Engineer: A largely helical site that mixes charged, polar and oily side chains poses a problem: a binder must fit its shape while making up for the water it displaces. The target is UDP-N-acetylglucosamine transferase subunit ALG13 from Bacillaceae.

Target sequence: MIIQKEIEIMVQHIIRELIVEFGKCETEAKELIKKSGAVKSLMEDPIGFHESPYHWALSILTDADDLETLEKYLSQQ

Starting nanobody: EVQLVESGGGLVQPGGSLTLSCAASGSTISNDNMAWYRQAPGKKRELVAGIGSTGSTFYMDSVKGRFTISRDNAKNSVYLQMNSLRAEDTAVYYCAALVRLGRHDIQLYWGQGTLVTVSS

Analyst: Every structure and binding outcome here is computed, not measured. Numbering is sequential along each chain, with no antibody scheme. Each candidate changes the incumbent, the best binder so far, and is compared with it.

Engineer: The start has no reliable pose, so the contacts of its H104, in CDR3, are unknown. What does H to V at position 104 do to the strength of the complex?

Analyst: It is predicted to strengthen it, and this candidate becomes the incumbent. V104 rests against target E51, H55 and W56. A compact nonpolar side chain probably suits those rings.

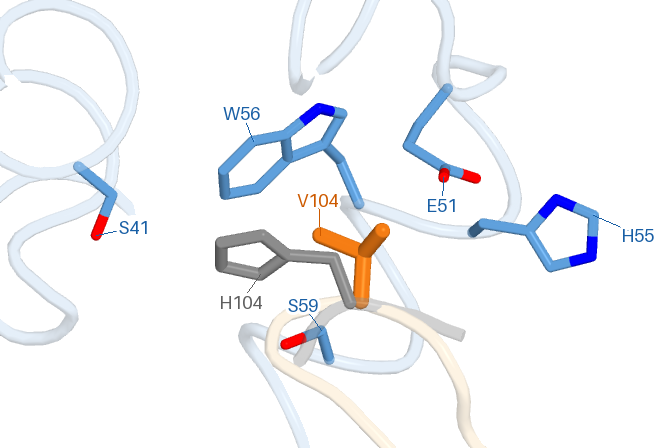
H to V at position 104 near target E51, H55 and W56, with the old side chain gray, the new orange and target residues blue. Dashes in these pictures mark polar contacts in a single prediction; the text counts only contacts that most of the models share.

Engineer: Binder L98, in CDR3, touches target L70 and L74. Does L to I at position 98 improve recognition?

Analyst: No, predicted recognition worsens. I98 touches the same leucines, but binder N33 and T54 lose contacts with target D65, while N33 gains target L67. Branching nearer the backbone may shift neighbouring loops.

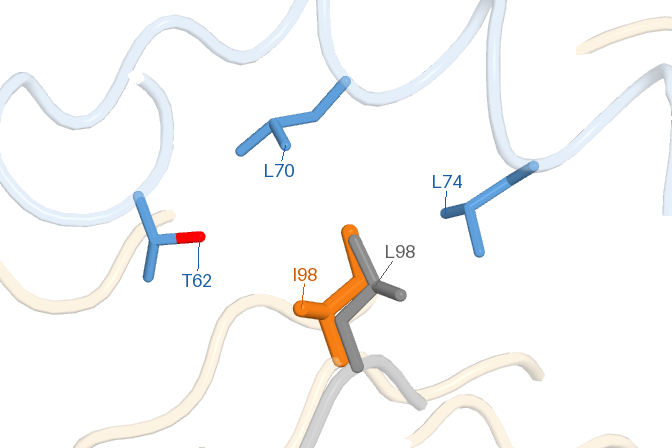
L to I at position 98, with target L70 and L74.

Engineer: Binder R100 hydrogen-bonds to target S59 and salt-bridges D63, while binder L108 touches target L74 and Q77. Do R to Y at position 100 and L to T at position 108 weaken binding?

Analyst: Yes, greatly, in the prediction, and no reliable pose remains. Losing the charge pair is a plausible cause, but neither change is isolated.

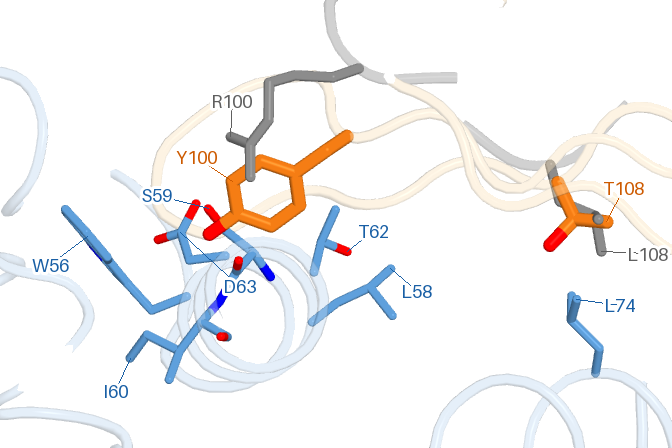
R to Y at position 100 and L to T at position 108, laid onto the earlier pose, with target S59, D63 and L74.

Engineer: The backbone of binder S53 bonds to target D65, and binder I106 touches target L58, S59 and T62. With S to K at position 53 and I to V at position 106, does the candidate hold on as well?

Analyst: No, it is expected to hold less well. Its placement is uncertain, so contacts cannot say why.

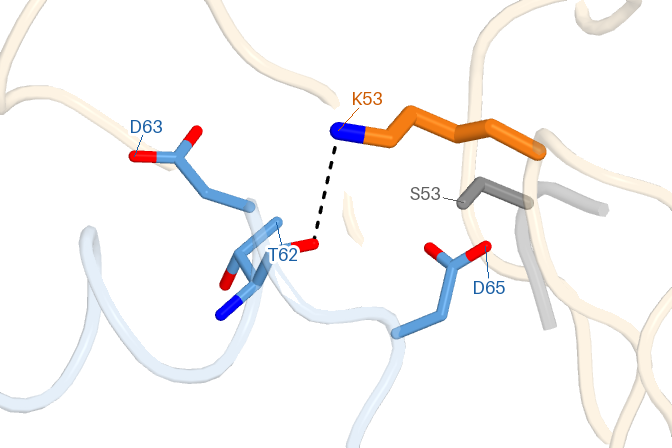
S to K at position 53, with target T62, D63 and D65.

Engineer: Binder T54, in CDR2, lies against target D65, bonding through both backbone and side chain. Identify the impact of T to H at position 54.

Analyst: Computed binding strength is about the same, so the incumbent stays. H54 keeps only the backbone bond, suggesting the hydroxyl is dispensable.

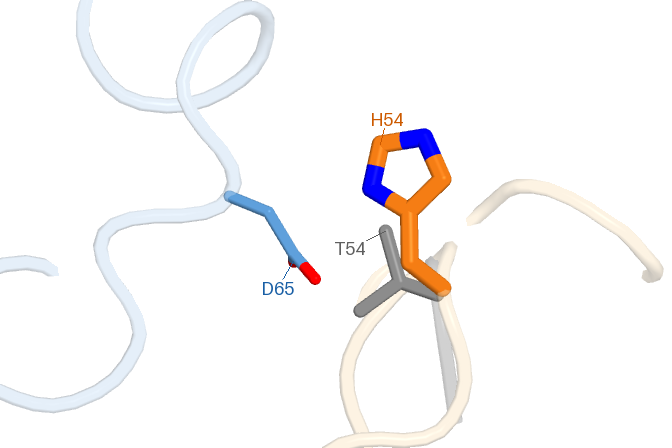
T to H at position 54, with target D65.

Engineer: Binder R103 hydrogen-bonds to target S36, S41 and S59, lies against S41 and W56, and salt-bridges D63. Does R to L at position 103 reduce the hold?

Analyst: Yes, the modelled hold is reduced, with no dependable pose. Leucine probably cannot replace arginine's reach, charge and hydrogen bonding.

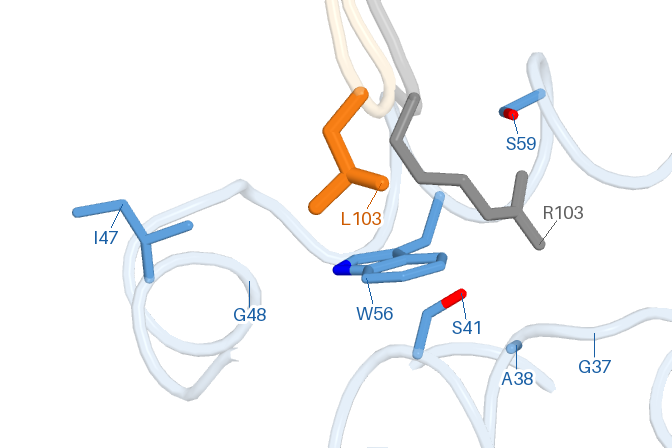
R to L at position 103, with target S41, W56 and S59.

Engineer: In CDR2, binder S53 has its backbone bond to target D65, and binder F58 touches target L67. What do S to K at position 53 and F to L at position 58 do to the complex?

Analyst: They strengthen it in the prediction, and both carry forward. K53 keeps that bond, adds one to the backbone of target D63 and lies along both aspartates. Binder L58 meets target L67, E68 and E71. Either change could account for the gain.

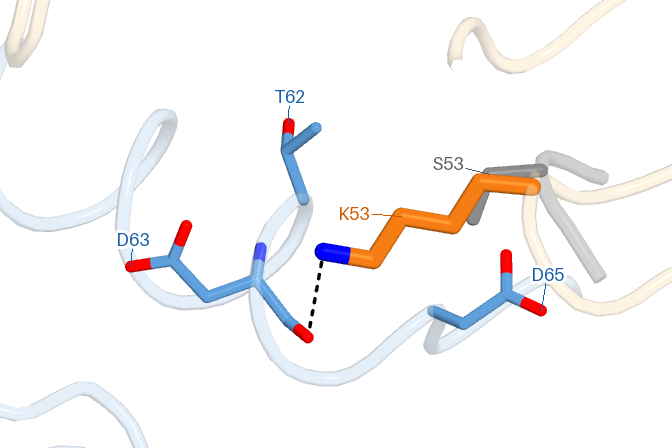
S to K at position 53, with target T62, D63 and D65.

Engineer: Binder I106 touches target L58, S59 and T62. Does I to V at position 106 alone improve recognition?

Analyst: No, computed recognition worsens. V106 loses target T62, and although binder L98 and R100 pick it up, isoleucine's extra carbon seems to matter. This change may also explain the setback in its earlier pairing.

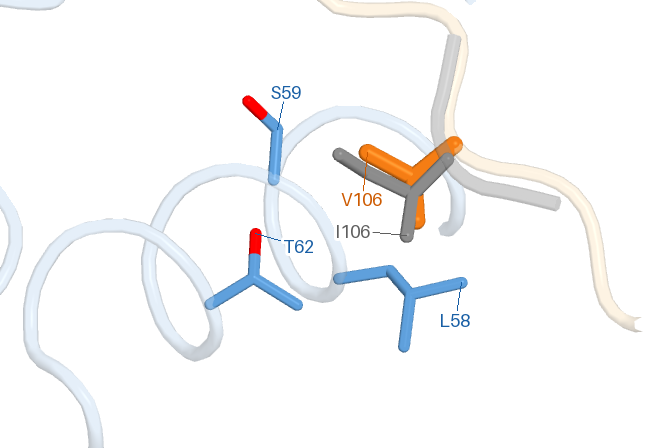
I to V at position 106, with target L58, S59 and T62.

Engineer: Binder S56, in CDR2, hydrogen-bonds to target D65. Does S to T at position 56 weaken binding?

Analyst: No, predicted binding looks unaffected, and serine stays. T56 only grazes target D65 and L67, so that bond probably contributes little.

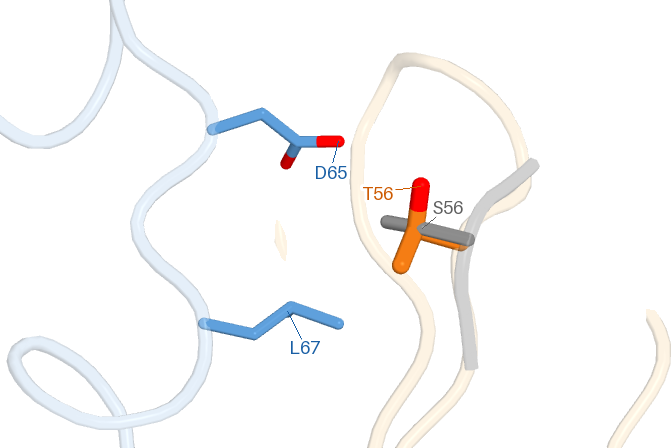
S to T at position 56, with target D65 and L67.

Engineer: Binder R103 engages target S36, S41, W56, S59 and D63. With R to T at position 103, does the candidate hold on as well?

Analyst: No, it is predicted to hold less well. T103 merely brushes target S59. Though polar, it appears too short to span the site.

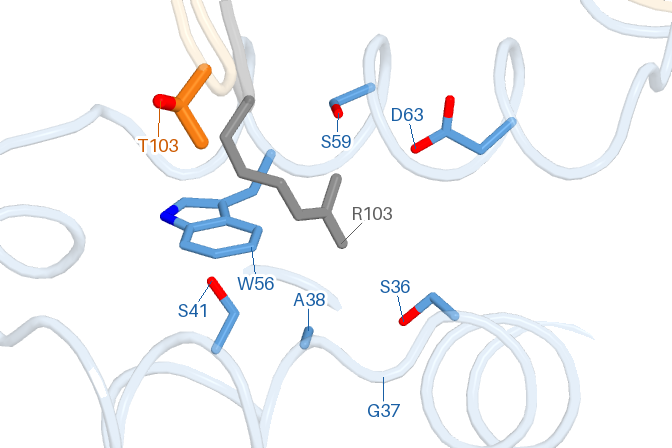
R to T at position 103, with target S41, W56, S59 and D63.

Engineer: Binder S56 still bonds to target D65. Identify the impact of S to K at position 56.

Analyst: Modelled binding strength is essentially unaffected, and the incumbent stands. K56 rests on target D65 and bonds to its backbone without forming a salt bridge, apparently an even trade.

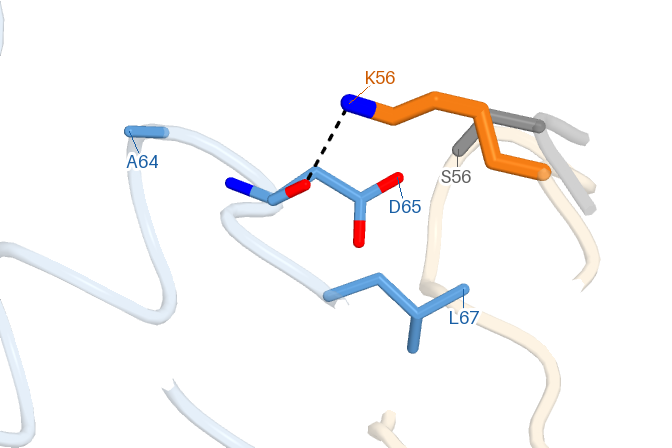
S to K at position 56, with target A64, D65 and L67.

Engineer: Binder N33, in CDR1, touches target L70. Does N to I at position 33 reduce the hold?

Analyst: No, the predicted hold becomes firmer, making this the incumbent. I33 sits against target T62 and L67, where a nonpolar group is probably easier to bury than an amide. The framework shifts too: binder Y37 trades target E71 and S75 for new contacts with L74 and Q77, and binder L47 gains target L74.

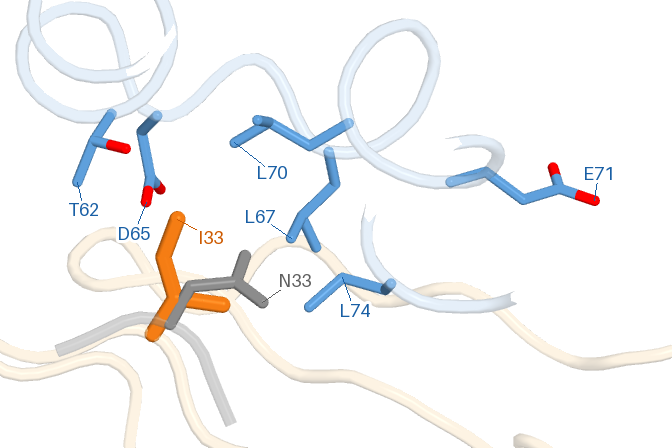
N to I at position 33, with target T62, L67 and L70.

Engineer: Binder G52 grazes target D65 and L67, and binder L98 now touches target Y73. What do G to D at position 52 and L to V at position 98 do to the complex?

Analyst: They weaken it greatly in the prediction. D52 presses against target D65, V98 moves to target L74, and several framework contacts disappear. Repulsion between the aspartates is a likely cause, though the valine may contribute.

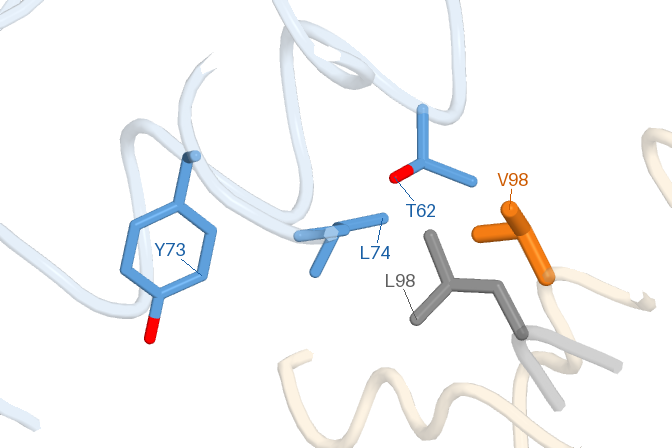
L to V at position 98, with target T62, Y73 and L74.

Engineer: Binder K53 bonds to target T62, D63 and D65, and binder L98 touches target Y73. Do K to Q at position 53 and L to P at position 98 improve recognition?

Analyst: No, modelled recognition worsens. Q53 loses target T62, while P98 bonds through its backbone to target Y73 and touches L74. Binder R103 loses contacts with target S36, S41 and W56. Proline may reshape CDR3, but the changes cannot be separated.

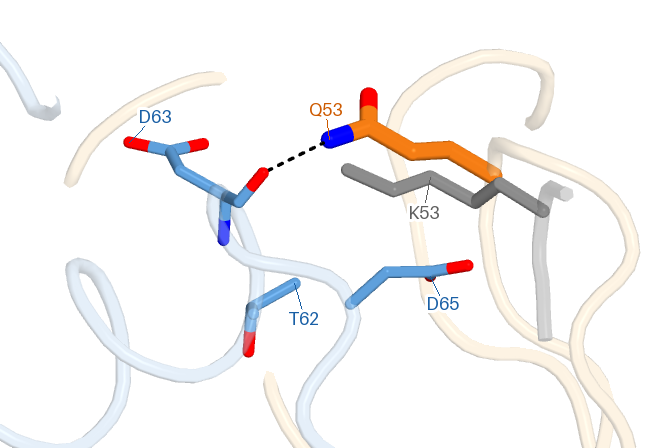
K to Q at position 53, with target T62, D63 and D65.

Engineer: Binder T54 bonds to target D65 through backbone and hydroxyl. Does T to S at position 54 weaken binding?

Analyst: No, computed binding looks unaffected, and threonine stays. S54 bonds the same way, so the methyl group seems unimportant.

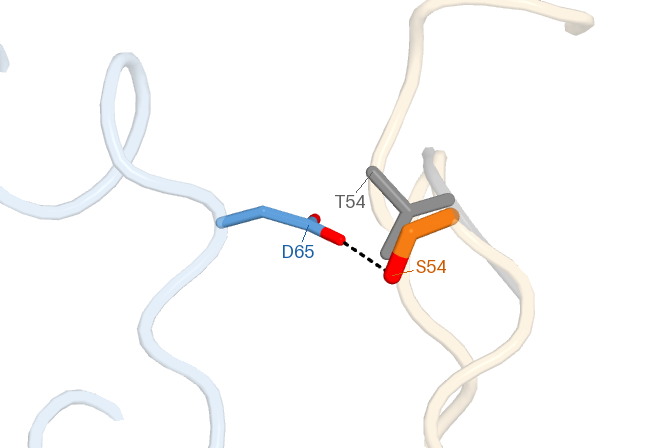
T to S at position 54, with target D65.

Engineer: In this incumbent, binder S56 only brushes target D65 and L67. With S to K at position 56, does the candidate hold on as well?

Analyst: Yes, about as well in the prediction, so serine remains. K56 again bonds to the backbone of target D65, apparently to little benefit.

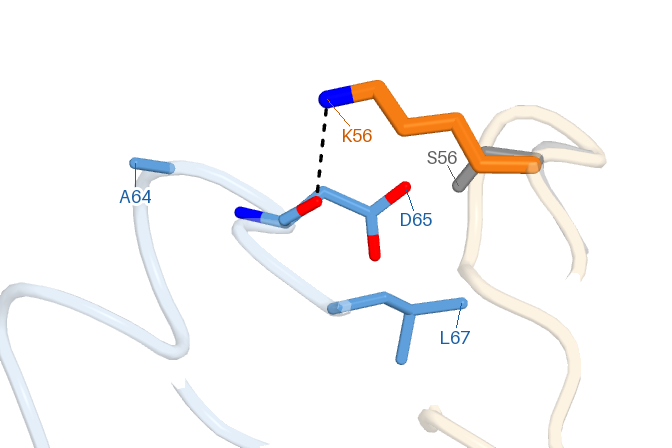
S to K at position 56, with target A64, D65 and L67.

Engineer: Binder T54 retains its backbone and hydroxyl bonds to target D65. Identify the impact of T to K at position 54.

Analyst: Expected binding strength is about the same, and the change is not kept. K54 preserves the backbone bond, like every residue tried here, which may explain the tolerance.

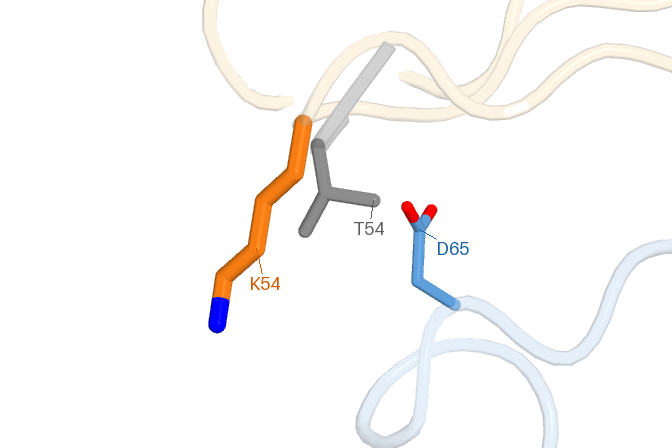
T to K at position 54, with target D65.

Engineer: Binder R103 still engages target S36, S41, W56, S59 and D63. Does R to D at position 103 reduce the hold?

Analyst: Yes, the predicted hold is reduced. D103 bonds to target S41 and, through its backbone, S59, but loses the salt bridge and sits near target D45. Shorter reach and like charges probably both hurt.

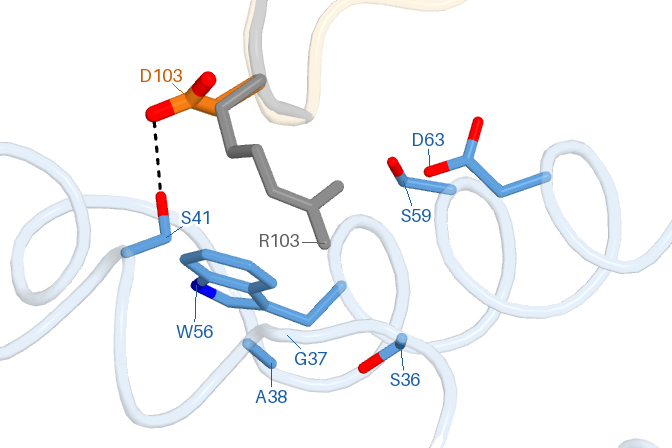
R to D at position 103, with target S41, W56, S59 and D63.

Engineer: Which candidate ranks best overall?

Analyst: The one carrying N to I at position 33, S to K at position 53, F to L at position 58 and H to V at position 104. It ranks far above the start, with a confidently predicted interface.

Its sequence: EVQLVESGGGLVQPGGSLTLSCAASGSTISNDIMAWYRQAPGKKRELVAGIGKTGSTLYMDSVKGRFTISRDNAKNSVYLQMNSLRAEDTAVYYCAALVRLGRVDIQLYWGQGTLVTVSS

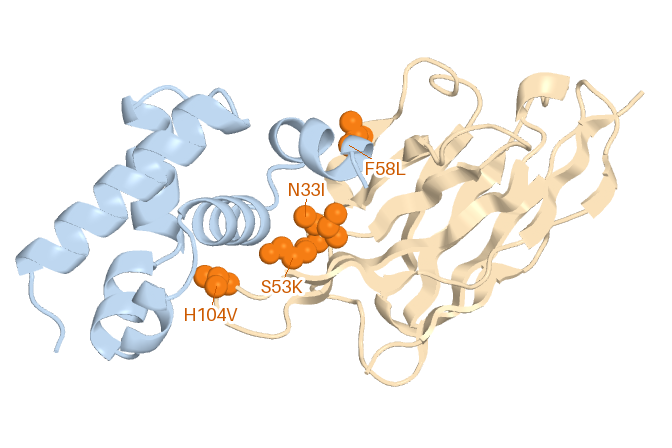
The whole final complex, target pale blue and binder pale orange, with side chains that differ from the start as orange spheres.

Engineer: What does this target want from a binder?

Analyst: The predictions favor arginine at binder position 103, reaching target S41, W56, S59 and D63. Binder R100 and K53 also meet D63, though they are changed only in pairs. Aliphatic side chains are favored around them: valine at 104 against target H55 and W56, isoleucine at 106 and 33 against target T62, leucine at 98, and possibly leucine at 58 against target L67.

Binder positions 54 and 56 tolerate every replacement tried, without gain. The predictions argue against shortening the side chains at 103 or 106 and, less certainly, against placing an acid beside target D45 or D65.